The target is NADH dehydrogenase subunit E from Rhodobacterales: MRKTMMMAVFMMGLAAPVAANPPLRDVQQIDDALYTVGLANEIRRKCPDISARFFKAISYLRALEDQARELGYSEAEIKAHLESDTEKKRLRARAADEMKAAGYKQNKQGYCALGRAEIAQKTEIGALLRVSR

The starting design is a 63-residue minibinder: QNHLLQEFLNHFPLMLPLVKFWLGFDADDDDEEEKEEEEEEMKIATKYILKILLKEMEEAAQQ

In silico complex, binder last:
């Protein structure tokens, strides 16, 4: 029994898929910046001797907005990401993991030691902070 | 009138969401005291936004 296959010339009906941006959590430039500003805020809230540099933090956030727009994300996509409890908790877990790996307990003394180290080393986190006395 | 602040925020539509993310990073949804502190600090942050905008306008005028 022989099957005769008709050779059909396929006219490629290309339904071009709409290319979606990758999730913002996978965009290292944005995710690291959100982590930086988030951990800086956690440090200053947990350590009474350290305060936030509000002018620096707001300038940092303006730069972050510009970066997200240059990458082509819509305002709605970015806002939904910023308002996601799941993403916030993921970044907080990253902070806990990195503090543990660096030998800082997640208590007042650990946050103070971390904050002082970041300030002394002039990291991006440290640039958002100052020792208040 | 806050026409200047509104015009700034129209050009930077993610600034308030970003400030809210920043100031609320360590806040839990079920902790009322942390949410009240976040709201108070949002008011402070708005004052700094306006100060930055006014400083930038002053610098541009000296060009």

The site is mostly helical. Target residues L34, V37, F54, F55, I58, L61 and L82 form a hydrophobic surface, bordered by charged residues such as R44, R45, R62, E65 and K88. The binder covers it with two helices and their connecting loop. All structures and outcomes here are computed predictions, unverified by measurement.

## Round 1

Binder F21 rests against target L34, V37, L82 and L91, and binder I49 against target I58. Do F21→L and I49→Y help or harm binding?

Result: They harm predicted binding badly, and the model finds no reliable placement. Leucine may underfill the space left by the ring, or tyrosine may crowd the second helix.

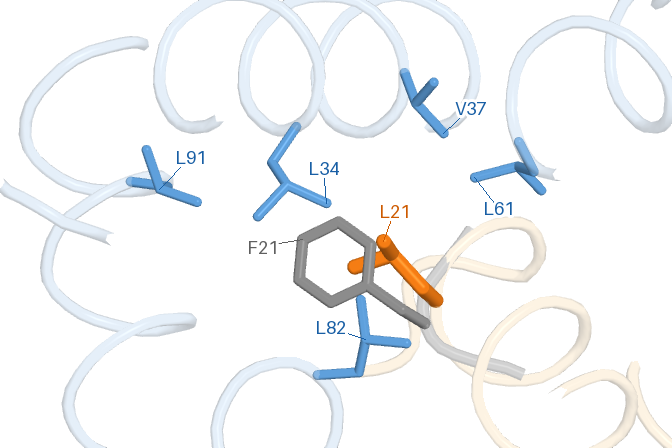
F21→L near target L34, V37, L82 and L91, with the old side chain gray, the new one orange and target residues blue. Only one of the repeated predictions is pictured each time, with dashes for its possible hydrogen bonds; the text counts only contacts that most of the models share.

## Round 2

Binder D29 lies near the like-charged target D85, while binder E41 forms salt bridges with target R44 and R45. Do D29→H and E41→R tend to improve or spoil binding?

Result: They tend to spoil it, the model predicts. Binder H29 only grazes the target, and binder R41 puts positive charge beside target R45, which also loses its bridge to binder E37. That repulsion probably outweighs any relief at position 29.

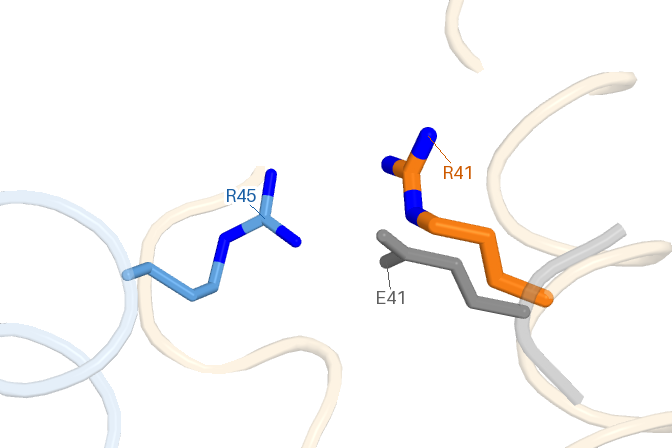
E41→R beside target R45, with the old binder laid onto the new pose.

## Round 3

Binder W22 nestles among target V37, N41, F54, A57 and L61, and the backbone of binder A27 hydrogen-bonds to target K88. How does binding shift, if at all, with W22→E and A27→E?

Result: Predicted binding shifts sharply downward, leaving no trustworthy pose. Placing a charge in a largely hydrophobic pocket is the likelier cause, though the replacements are not tested separately.

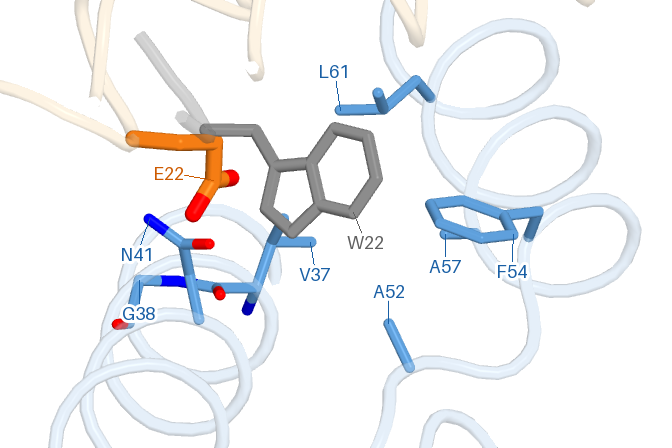
W22→E among target V37, N41, F54, A57 and L61.

## Round 4

Binder L14 touches target E65, E75, I78 and K79, while binder W22 fills the pocket by target F54. What happens to binding with L14→K and W22→Y?

Result: Binding is predicted to deteriorate greatly, and the binder's position becomes uncertain. Tyrosine is aromatic but may be too small for the pocket, and lysine may fit poorly beside target I78 and K79.

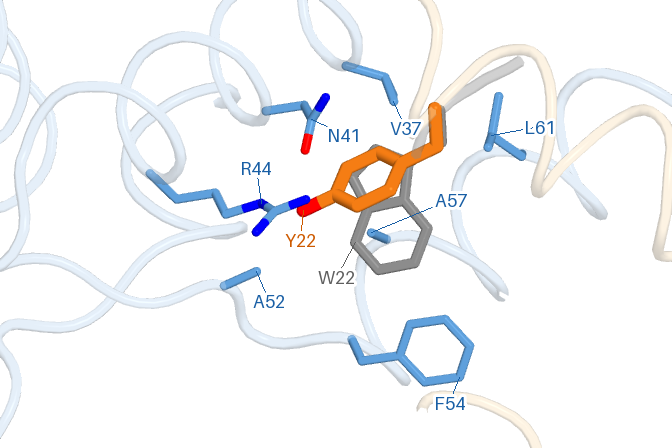
W22→Y among target V37, N41, F54 and L61.

## Round 5

Binder M15 lies against target L61 and R62, and binder W22 shares that L61 contact. Are M15→L and W22→I neutral for binding?

Result: No, the pair is predicted to be very detrimental. Binder L15 makes only glancing contact. Binder I22 keeps target V37, N41 and L61 but misses F54 and A57, suggesting that it cannot span the pocket as tryptophan does.

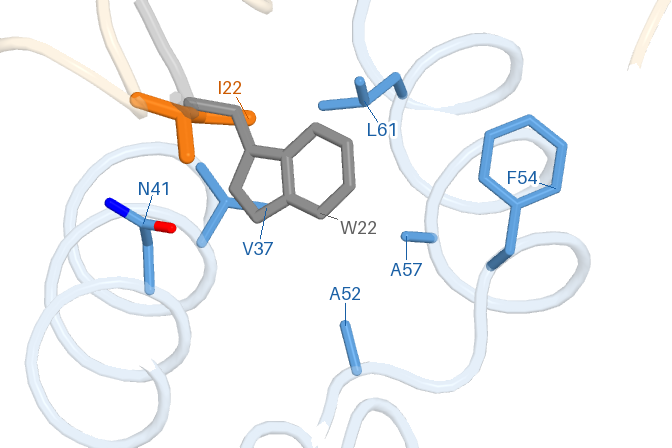
W22→I among target V37, N41, F54, A57 and L61.

## Round 6

Binder F8 leans on target R62, and binder F25, in the loop, on target G38, L91 and R92. True or false: F8→Y and F25→E weaken binding.

Result: True, predicted binding becomes far weaker, with no dependable pose. Tyrosine adds just a hydroxyl, so suspicion falls mainly on trading the loop's hydrophobic ring for a carboxylate.

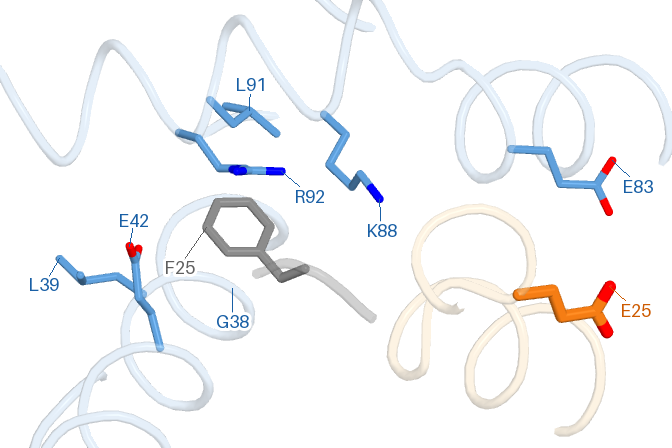
F25→E near target G38, L91 and R92, with the variant laid onto the earlier pose.

## Round 7

Binder P13 touches target E75. Binder D26 touches target E42, hydrogen-bonds to N41 and forms a salt bridge with R45. Do P13→T and D26→G help or harm binding?

Result: Neither, really, in the prediction, so the starting design stays. Binder T13 hydrogen-bonds to target E75, and the backbones of binder G26 and F25 bond to target K46 and N41, respectively. These gains may offset the lost aspartate contacts.

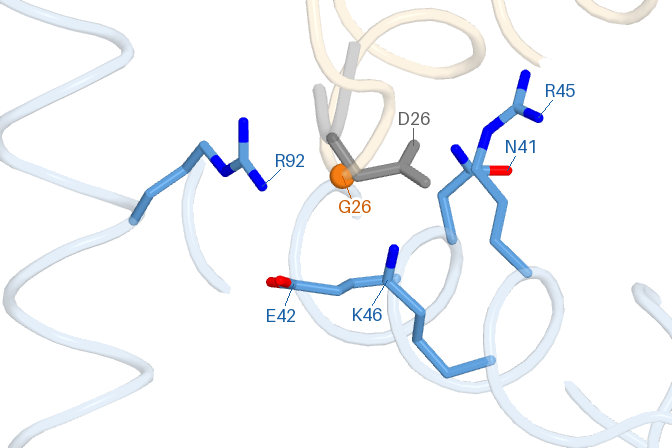
D26→G near target N41, E42, R45 and K46.

## Round 8

Binder H11 brushes target E65 and R69, while binder L18 sits among target L61, L64, E65 and L82. Would H11→D and L18→Y tend to improve or spoil binding?

Result: They are expected to spoil it severely, and no convincing complex emerges. Tyrosine may be too bulky for leucine's niche, and aspartate may repel target E65.

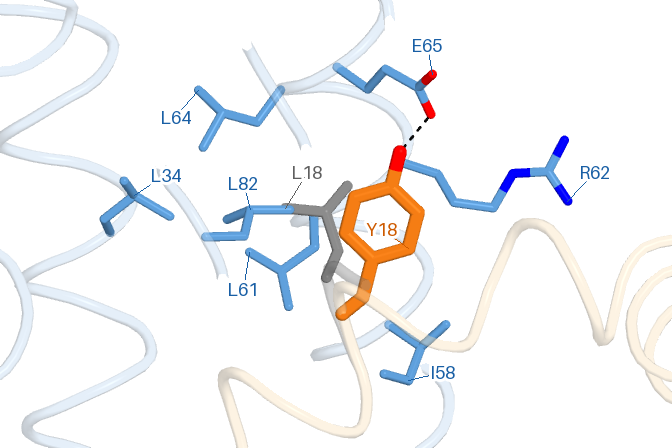
L18→Y among target L61, L64, E65 and L82.

## Round 9

On the second helix, binder A45 meets target F54, and binder I52 meets target F55 and I58. Which way, if either, does binding shift with A45→L and I52→T?

Result: It shifts far downward in the model. Binder L45 hardly reaches target F54 despite its size, and binder T52 keeps target F55 but loses I58. This face seems to need a close hydrophobic fit.

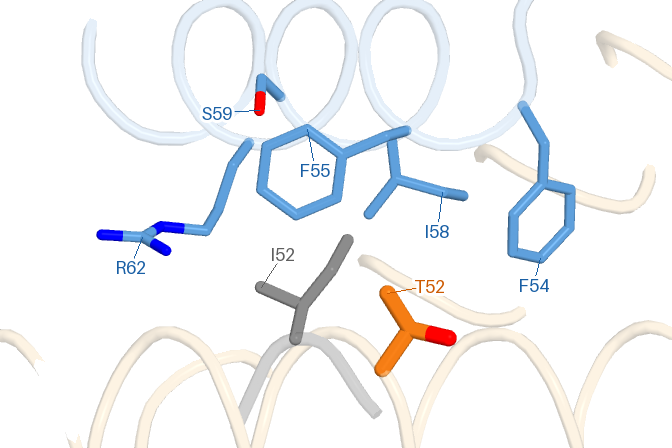
I52→T near target F54, F55 and I58.

## Round 10

Binder L14 lies against target E65, E75, I78 and K79, and the backbone of binder L23 bonds to target N41 and R45. What happens when the binder carries L14→N and L23→H?

Result: Computed binding deteriorates steeply, and the binder cannot be placed with confidence. Both leucines become more polar, which plausibly costs hydrophobic burial along the first helix.

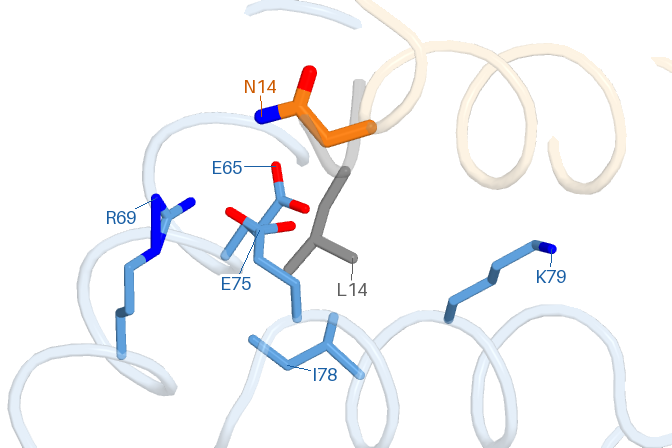
L14→N near target E65, E75, I78 and K79.

## Round 11

Binder M15 contacts target L61 and R62, and the backbone of binder G24 bonds to target K88. Is M15→L with G24→S a neutral change?

Result: No, it is predicted to be beneficial, and both replacements enter the best design so far. Binder L15 adds contact with target I58, while binder S24 keeps the backbone bond. Leucine may fit more snugly, and serine may steady the helix end. M15→L also appears in round 5, which suggests that losing tryptophan is the trouble there.

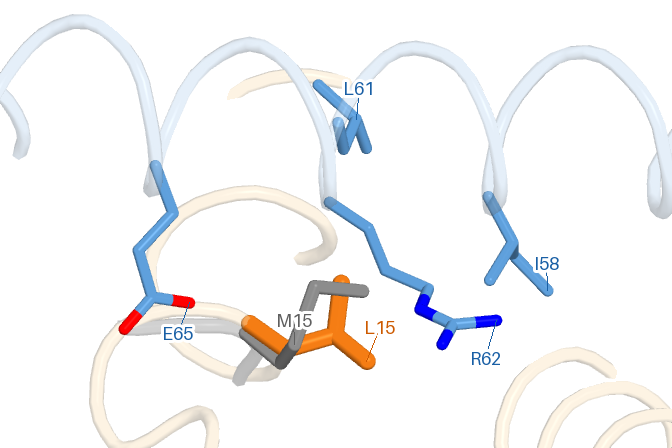
M15→L near target I58, L61, R62 and E65.

## Round 12

Binder W22 still reaches from target V37 to F54, and binder D26 still pairs with target R45. True or false: W22→V and D26→G make this a weaker binder.

Result: True, it is predicted to be weaker than the best design so far. Binder V22 loses target F54 and A57, and the binder's G26 backbone bonds to target E42. Since D26→G is tolerated in round 7, the underfilled pocket is the likelier cause.

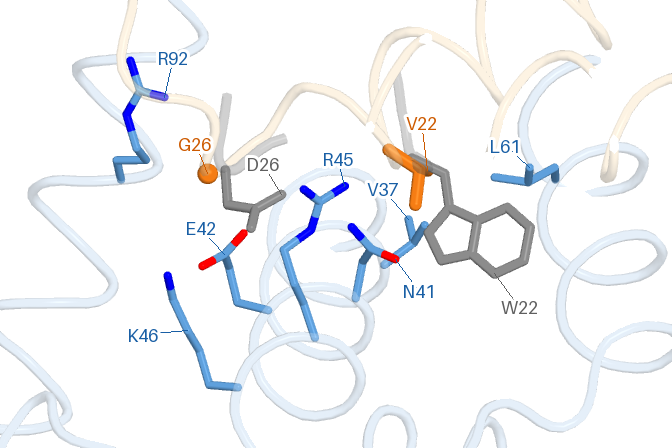
W22→V and D26→G near target V37, N41, E42, R45 and L61.

## Round 13

Binder D26 engages target N41, E42 and R45, while binder Y48 lies on target F54 and F55. Do D26→M and Y48→F help or harm binding?

Result: They harm predicted binding. Binder M26 touches target E42 and K46 without the aspartate's polar bonds, and binder F48 trades target F55 for I58. Binder L23 and S24 lose backbone bonds to target R45 and K88, so methionine may be disturbing the turn into the loop.

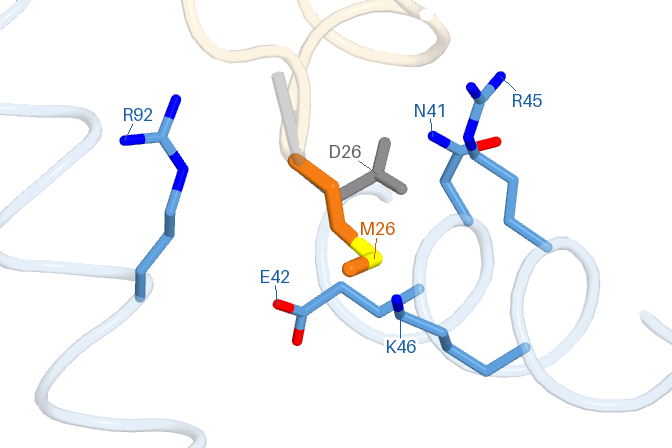
D26→M near target N41, E42, R45 and K46.

## Round 14

Binder H11 skims target R69, and binder Y48 covers target F54 and F55. Are H11→W and Y48→V likely to improve or spoil binding?

Result: They are predicted to spoil it greatly, leaving the pose unresolved. Valine is probably too short to cover the target's rings and is less suited to a helix, though the bulky tryptophan could also interfere.

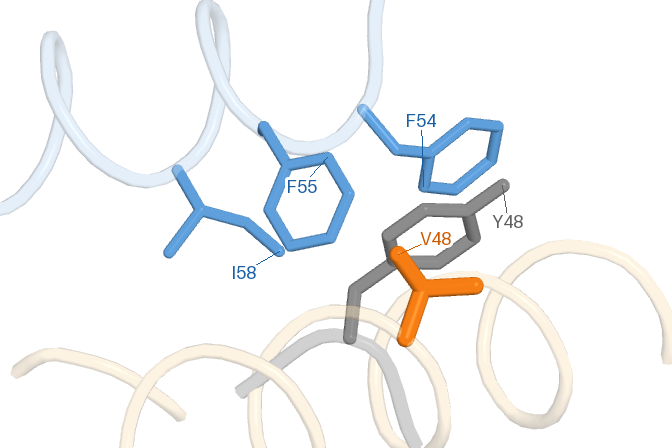
Y48→V near target F54, F55 and I58, with the variant laid onto the earlier pose.

## Round 15

Binder P17 has only faint contact with target K79 and L82, and binder D26 retains its bonds to target N41 and R45. Can you tell how binding shifts, if at all, with P17→T and D26→G?

Result: Predicted binding shifts upward, and both replacements are carried forward. Binder T17 settles against target L82 and E83, and the binder's G26 backbone bonds to target K46. Binder N10 and H11 gain hydrogen bonds to target R69 and R62, respectively. Removing proline may let the first helix seat better. D26→G brings no gain with its earlier partners, so P17→T or the combination probably matters.

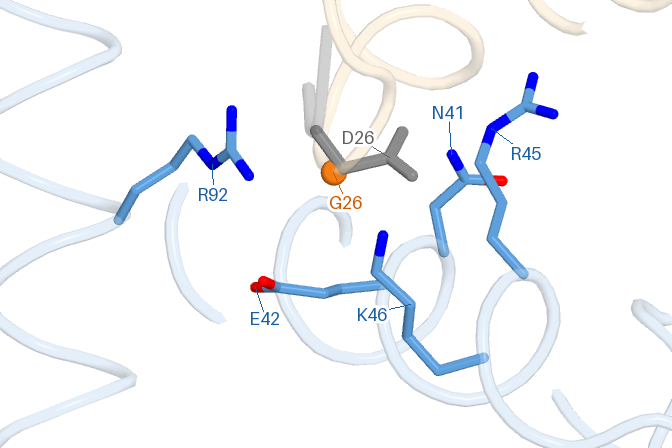
D26→G beside target N41, E42, R45 and K46.

## Round 16

Binder P13 now scarcely meets target E75, while binder L14 rests on target E65, E75, I78 and K79. What happens to binding with P13→I and L14→I?

Result: Predicted binding stays about level, and neither replacement is kept. Binder I14 holds the same partners, and binder I13 reaches target K79, but binder N10 and H11 lose their bonds to target R69 and R62. Gains and losses may cancel.

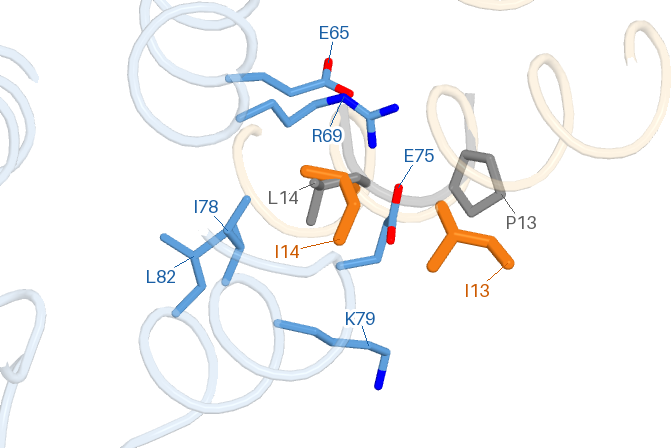
P13→I and L14→I near target E65, E75, I78 and K79.

## What the predictions favor

The best design overall carries M15→L, P17→T, G24→S and D26→G, and is predicted to bind far better than the start: QNHLLQEFLNHFPLLLTLVKFWLSFGADDDDEEEKEEEEEEMKIATKYILKILLKEMEEAAQQ

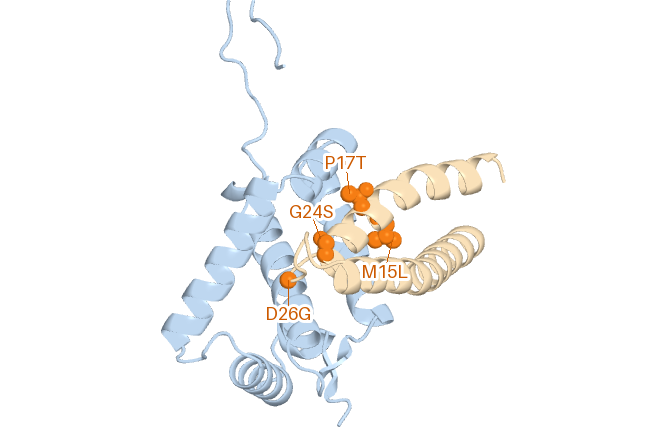
The final complex, with the target pale blue, the binder pale orange and side chains that differ from the start as orange spheres.

Because replacements come in pairs, preferences at single positions are inferences. The predictions favor tryptophan at binder position 22, spanning target V37, F54, A57 and L61, and every variant without it fares worse. Around it, they favor aromatic binder F21 and F25 and aliphatic side chains at binder positions 14, 15 and 18. On the second helix, they favor the binder's small A45, aromatic Y48 and hydrophobic I52 over target F54, F55 and I58, with acidic binder E37 and E41 facing target R45.

The room for change appears to lie at the edges, where the predictions favor binder T17 with G26, and S24 with L15. They argue against shrinking the aromatic anchors, putting charged or polar groups into hydrophobic contacts, enlarging binder L18 or A45, and bringing positive charge up to target R44 and R45.